User: What surface does this nanobody cover on its target, an Imm33 domain-containing immunity protein from Actinomycetes?

Target: MWFGDLAKAAIVSARVARDGVPAGWLYREDPDHDGDSGWRVFAGDESQEYVDDSANAAVVPLRDLIKAEPALEELFEAPSGSAFERGADGFVKAER

Starting nanobody: QVQLQESGGGLVQAGGSLRLSCAASGRISSIKQIGWFRQAPGKEREFVAAIRWEGGDTNYADSVKGRFTISRDNAKNTVYLQMNSLKPEDTAVYYCAALAVDLSGPLEDYWGQGTQVTVSS

Predicted structure:
Amino acid sequence: MWFGDLAKAAIVSARVARDGVPAGWLYREDPDHDGDSGWRVFAGDESQEYVDDSANAAVVPLRDLIKAEPALEELFEAPSGSAFERGADGFVKAER
Amino acid sequence: QVQLQESGGGLVQAGGSLRLSCAASGRISSIKQIGWFRQAPGKEREFVAAIRWEGGDTNYADSVKGRFTISRDNAKNTVYLQMNSLKPEDTAVYYCAALAVDLSGPLEDYWGQGTQVTVSS
Repeated sequence: MWFGDLAKAAIVSARVARDGVPAGWLYREDPDHDGDSGWRVFAGDESQEYVDDSANAAVVPLRDLIKAEPALEELFEAPSGSAFERGADGFVKAER
Repeated sequence: QVQLQESGGGLVQAGGSLRLSCAASGRISSIKQIGWFRQAPGKEREFVAAIRWEGGDTNYADSVKGRFTISRDNAKNTVYLQMNSLKPEDTAVYYCAALAVDLSGPLEDYWGQGTQVTVSS
């Protein structure tokens, strides 16, 4: 990945960003603005009520997510519309 | 484990040119990319340009394509940013930054102190 792409941010559930839960579900949509990677990252156990509260989200640069979990770099190369979930032996492609 | 020293900032009139330098030292063999970011007052730091240490491929933000050129001097472990056709909107603190990976270590980023570029109209 280019440095400029690694500097873009994902929207990350506070479960992952603040509570230390590993990413378990992520998908990419079209970016909202130039600094947005389009990635949305979750633990995978969040209730709909939790997700609906904007206080439970954080904006995190992709390089910081990769620094915490290097395996994410390969996933972040995937195009808009991609989704992944954590299985027993790593991430697998998923449907939105 | 990587040290970066910027130089070459200053005051320049709109339409003018300026060249920034970034000297790298320390664990040079760990460097994968060096780039430039900038931050204007009250704004988020934004990407400007990057160069791959091996191979020398380059990448630019859309806002600077055609005006800025990033290059590397292999003999001096130095990266340059040539800034042409400068606009007042280019006024910012410019940071040199390196992405590095030790043999089995995680991805690390290293940052210089920044150099001020001021473009007057």

Reply: It covers the target's N-terminus, including aromatic W2 and F3, and a helical stretch bearing positively charged R63 and K67. Numbering is sequential along each chain, not by an antibody scheme. All structures and binding effects here are computed predictions, not measurements.

User: The first trial makes the nanobody swaps G35S in CDR1 and A98N in CDR3. Both original residues graze target F3. What happens?

Reply: Predicted affinity is much lower than for the starting design, which remains the incumbent, or best so far. The variant has no reliable placement. Larger, polar side chains may suit F3's ring poorly, but either swap could be responsible.

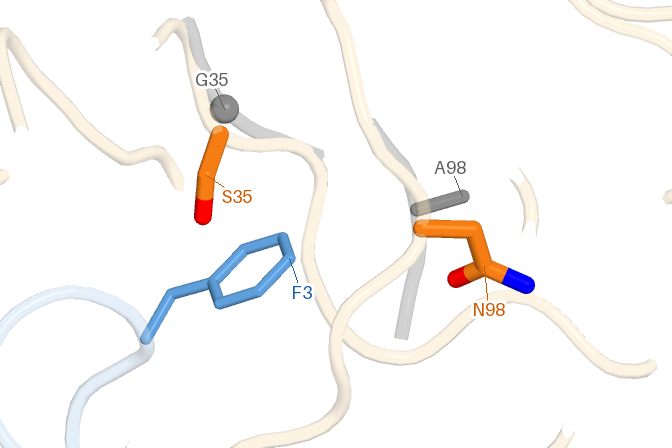
G35S and A98N overlaid on the earlier pose near F3, with old side chains gray, new ones orange and target residues blue. Throughout, dashed lines are the polar contacts of just the one model drawn; the text follows the consensus of the predictions, so the two can differ.

User: What about G35L alone, at that same light contact with F3?

Reply: Predicted affinity is again far lower, and the binding pose is uncertain. Leucine's hydrophobicity should suit phenylalanine, so its bulk is the likelier problem.

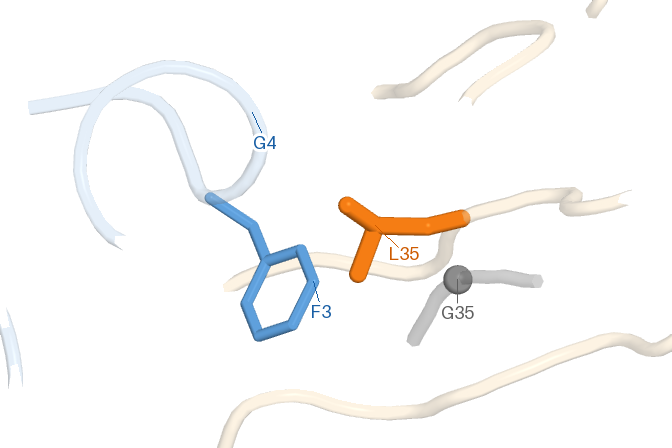
G35L beside target F3 and G4.

User: Next are N59T and L107M. CDR2's N59 rests against target W2, while CDR3's L107 brushes target L6, I66 and K67.

Reply: The pair gives lower predicted affinity. T59 still meets W2, and M107 only skims L6, K67 and E73. Neither adds a firm contact, though that doesn't explain the loss.

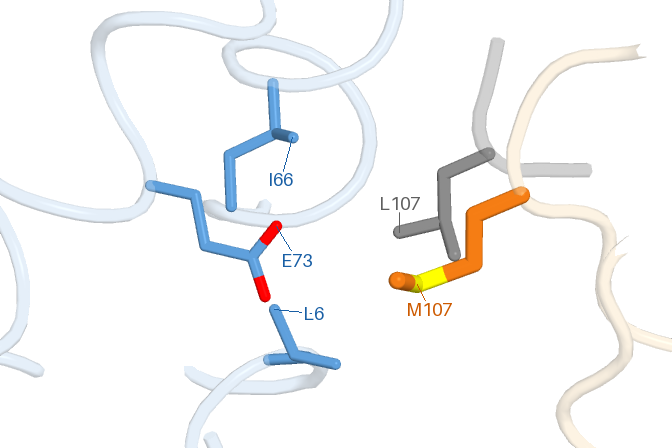
L107M with target L6, I66 and E73.

User: And A50K with N59G? Both CDR2 residues lie against target W2.

Reply: Predicted affinity is far lower, with no dependable pose. A long, charged lysine may not fit where alanine meets the tryptophan, and glycine removes a contacting side chain.

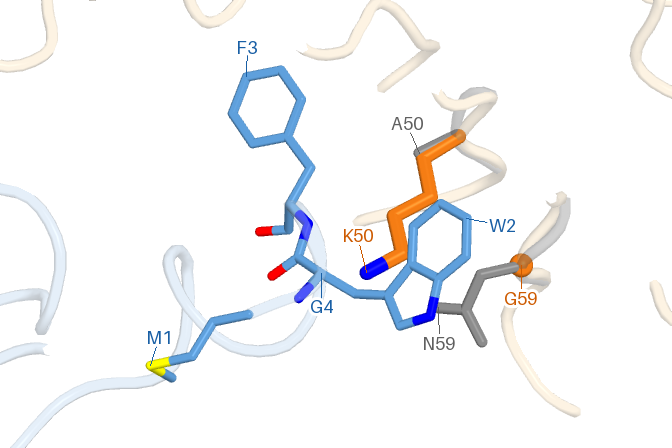
A50K and N59G overlaid on the earlier pose near target M1, W2, F3 and G4.

User: How do N59S and D109R fare? N59 contacts target W2, and CDR3's D109 forms a salt bridge with target R63.

Reply: Their predicted affinity is well below the incumbent's, and the model cannot settle on a pose. Arginine would put a bulky positive group beside positive R63, although the shorter residue at 59 may also cost something.

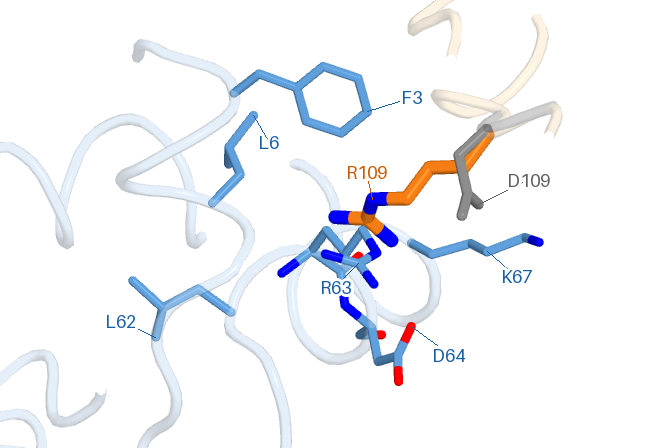
D109R overlaid on the earlier pose near target F3, L6, R63 and K67.

User: Suppose N59G comes alone, changing just that W2 contact.

Reply: Predicted affinity is lower and the pose unreliable, suggesting that asparagine helps hold W2. The drop is smaller than when A50K accompanies it, so that lysine probably does harm of its own.

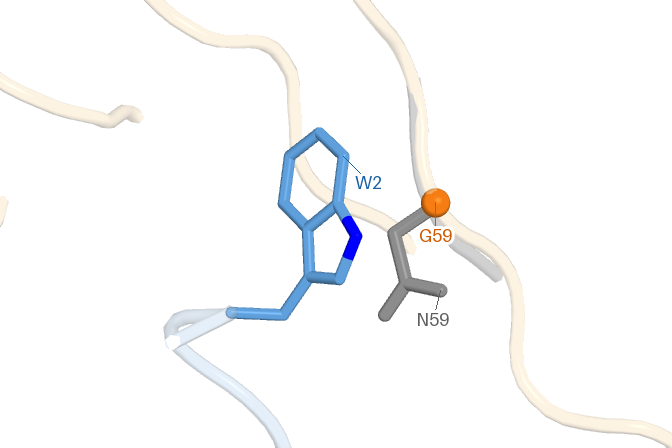
N59G beside target W2.

User: Now R52F and D109N. CDR2's R52 lies against target W2, and D109 pairs with R63.

Reply: The result is much lower predicted affinity, without a trustworthy pose. Phenylalanine cannot offer the cation–π attraction that arginine might provide to tryptophan, and asparagine cannot form a salt bridge. Their effects can't be separated here.

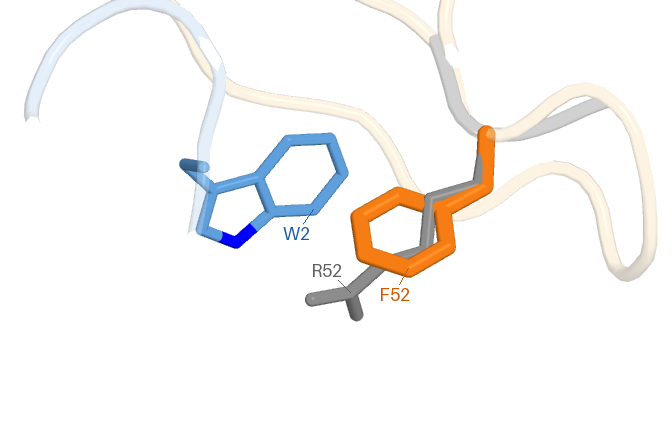
R52F overlaid on the earlier pose near target W2.

User: What of A50F and D109Y, at the contacts with target W2 and R63 respectively?

Reply: Predicted affinity is far lower here too, and placement is unresolved. Two large rings replace small side chains, so crowding at either site is plausible.

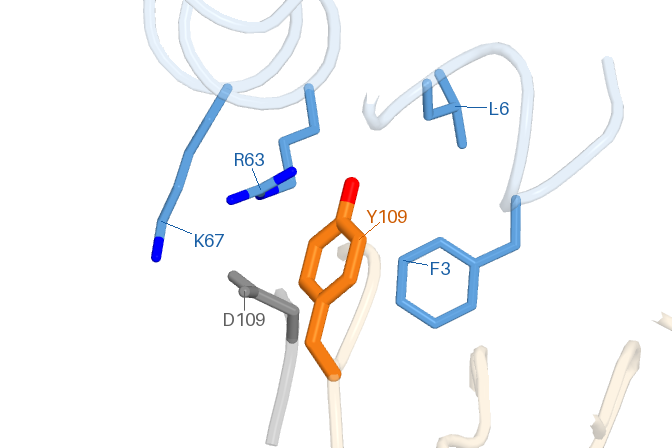
D109Y with target F3, L6, R63 and K67.

User: The next trial combines D57P and N59R in CDR2, where both original residues touch target W2.

Reply: It has lower predicted affinity, so the starting design stays the incumbent. No convincing pose emerges. Proline may distort the backbone, or arginine may fit beside W2 less well than asparagine.

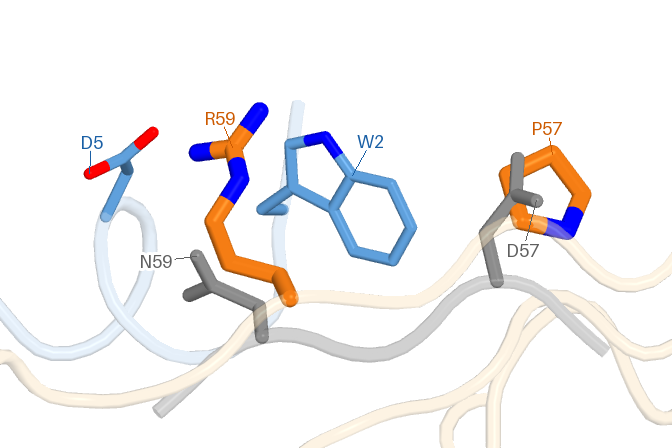
D57P and N59R near target W2 and D5.

User: What does L107Y do? The leucine makes only glancing contact with target L6, I66 and K67.

Reply: Predicted affinity is higher, and this becomes the incumbent. Y107 nestles against target L6, R63, I66 and E73, and hydrogen-bonds to E73. Its ring probably fills space that leucine and methionine leave open, while offering a polar group to the glutamate. The gain comes despite nanobody E46 now lying near target D34, both negatively charged.

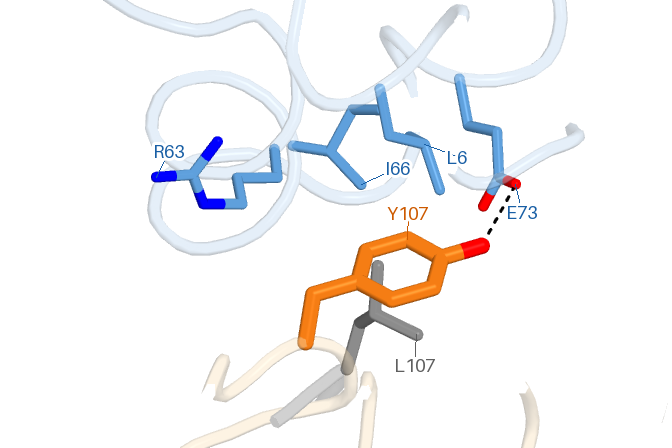
L107Y among target L6, R63, I66 and E73.

User: Keeping Y107, what about G35A and D109A? G35 grazes target F3, while D109 leans on R63 and makes the salt bridge.

Reply: Together they give higher predicted affinity, and both swaps carry forward. A35 now sits against F3, and A109 still touches R63 without the charge pair. Y107 gains a backbone hydrogen bond to R63, while nanobody Q33 loses its packing against F3.

A methyl group at 35 may fill a gap too tight for leucine and too nonpolar for serine. The salt bridge is evidently dispensable in this combination, so its loss alone is a weak explanation for the earlier drops involving 109. Neither alanine can be credited individually.

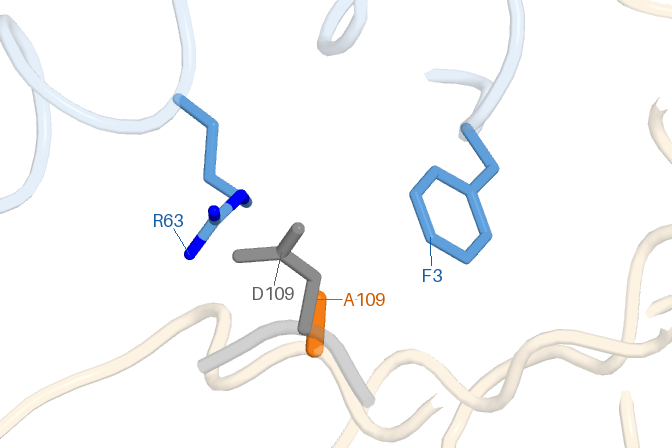
D109A with target F3 and R63.

User: Next come I51L and D57Y in CDR2. I51 skims target W2, and D57 rests on it.

Reply: Predicted affinity is essentially unchanged, so the incumbent stands. L51 remains peripheral and Y57 keeps the W2 contact. Position 57 seems not to require a negative charge, but the ring brings no evident benefit.

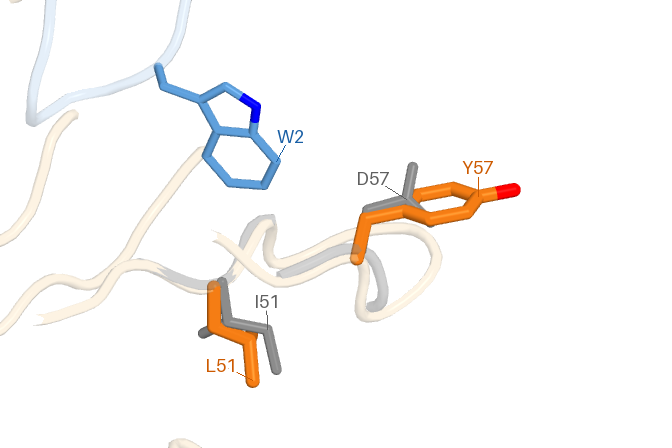
I51L and D57Y beside target W2.

User: And R52V with P106A? R52 meets target W2, and CDR3's P106 lightly touches K67.

Reply: Predicted affinity is lower than the incumbent's. V52 still touches W2, A106 has no consistent target contact, and nanobody L99 gains contact with target L6. As with phenylalanine at 52, arginine's reach and charge may be missed, though losing proline could also loosen CDR3.

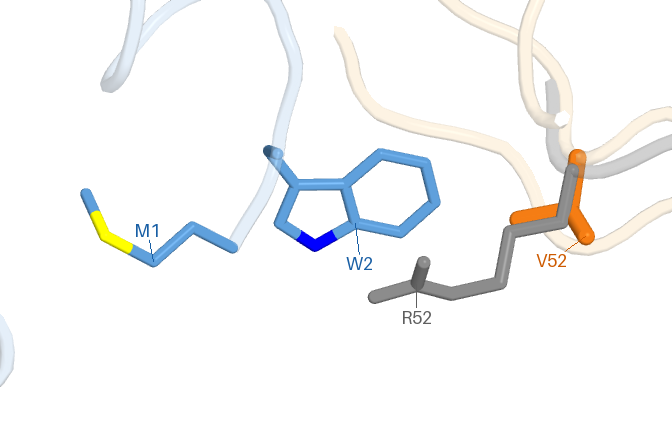
R52V near target M1 and W2.

User: Consider Q33A and I51S. CDR1's Q33 lies against target W2 and hydrogen-bonds to the backbone of M1 and F3, whereas I51 only skims W2.

Reply: That leaves predicted affinity far lower and the pose in doubt. Alanine cannot make glutamine's side-chain hydrogen bonds, which probably anchor the target's N-terminus. Serine at 51 might also weaken the nanobody's own hydrophobic packing.

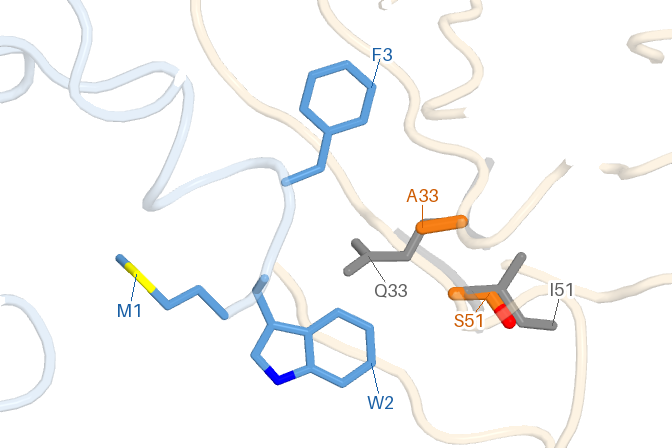
Q33A and I51S overlaid on the earlier pose near target M1, W2 and F3.

User: What about V101D and L103E? Neither CDR3 residue holds a lasting contact with the target.

Reply: Higher predicted affinity makes this the new incumbent. D101 and E103 make no stable target contact either, so contacts don't explain the gain. The acids might favor a useful loop shape or attract R63 and K67 from a distance, but that is speculation.

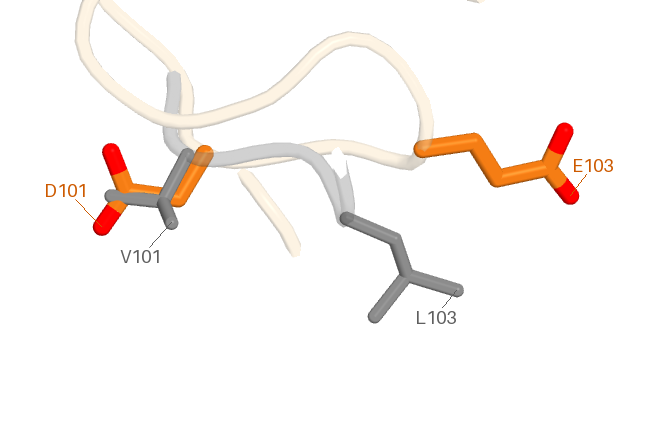
V101D and L103E, with no target residue close enough to be drawn.

User: How about A97Y and L99M, where both CDR3 residues press against target F3?

Reply: Predicted affinity is much lower, with no credible pose, and the incumbent holds. Tyrosine may occupy the space F3 needs, though methionine could also fit less snugly than leucine.

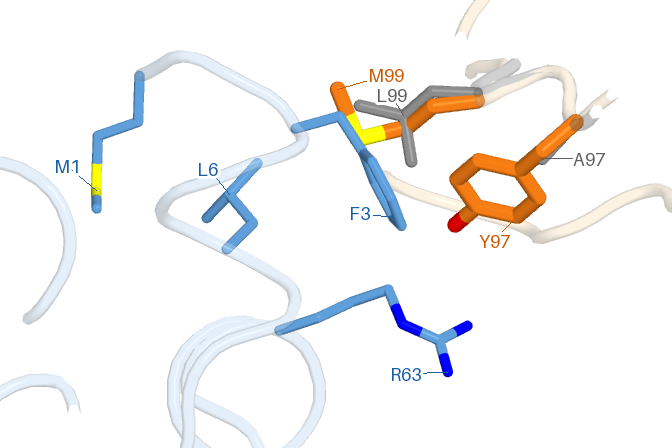
A97Y and L99M with target M1, F3, L6 and R63.

User: Which design is best overall, and what does this target want?

Reply: The best carries G35A, V101D, L103E, L107Y and D109A. Its predicted affinity is much higher than the starting design's, with moderate confidence in the modelled interface.

Final nanobody: QVQLQESGGGLVQAGGSLRLSCAASGRISSIKQIAWFRQAPGKEREFVAAIRWEGGDTNYADSVKGRFTISRDNAKNTVYLQMNSLKPEDTAVYYCAALADDESGPYEAYWGQGTQVTVSS

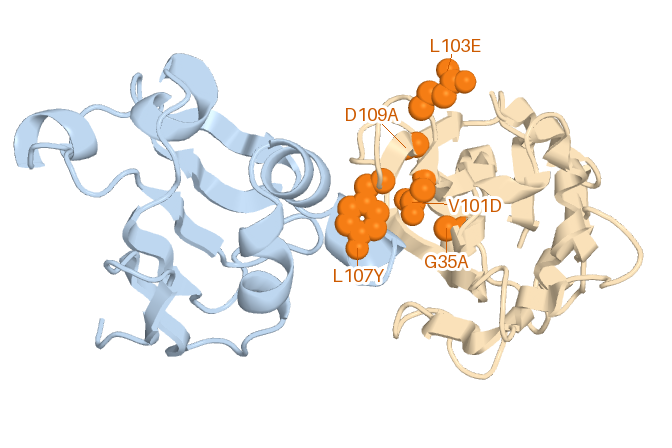
The whole final complex, with the target pale blue, the nanobody pale orange and side chains that differ from the start as orange spheres.

The predictions favor a close fit around target W2 and F3. For W2, keep the nanobody's small A50, long R52 and polar N59, with Q33 hydrogen-bonding to the neighboring backbone. Position 57 appears more tolerant. For F3, they favor a nonpolar lining of A35, F37, A97 and L99, with framework F47 beside target G4.

At the target's L6, R63, I66 and E73 patch, they favor tyrosine at 107, the only improvement traced to a single swap, combining a ring with hydrogen bonding. Nearby, nanobody E108 pairs with target K67, alanine suffices at 109, and acids at 101 and 103 are favored together without direct contact.

The predictions argue against bulk at 35 and replacing N59 with glycine. Less certainly, because the swaps come in pairs, they discourage large side chains at 50, 97 and 109, positive charge facing R63, and giving up Q33 or R52.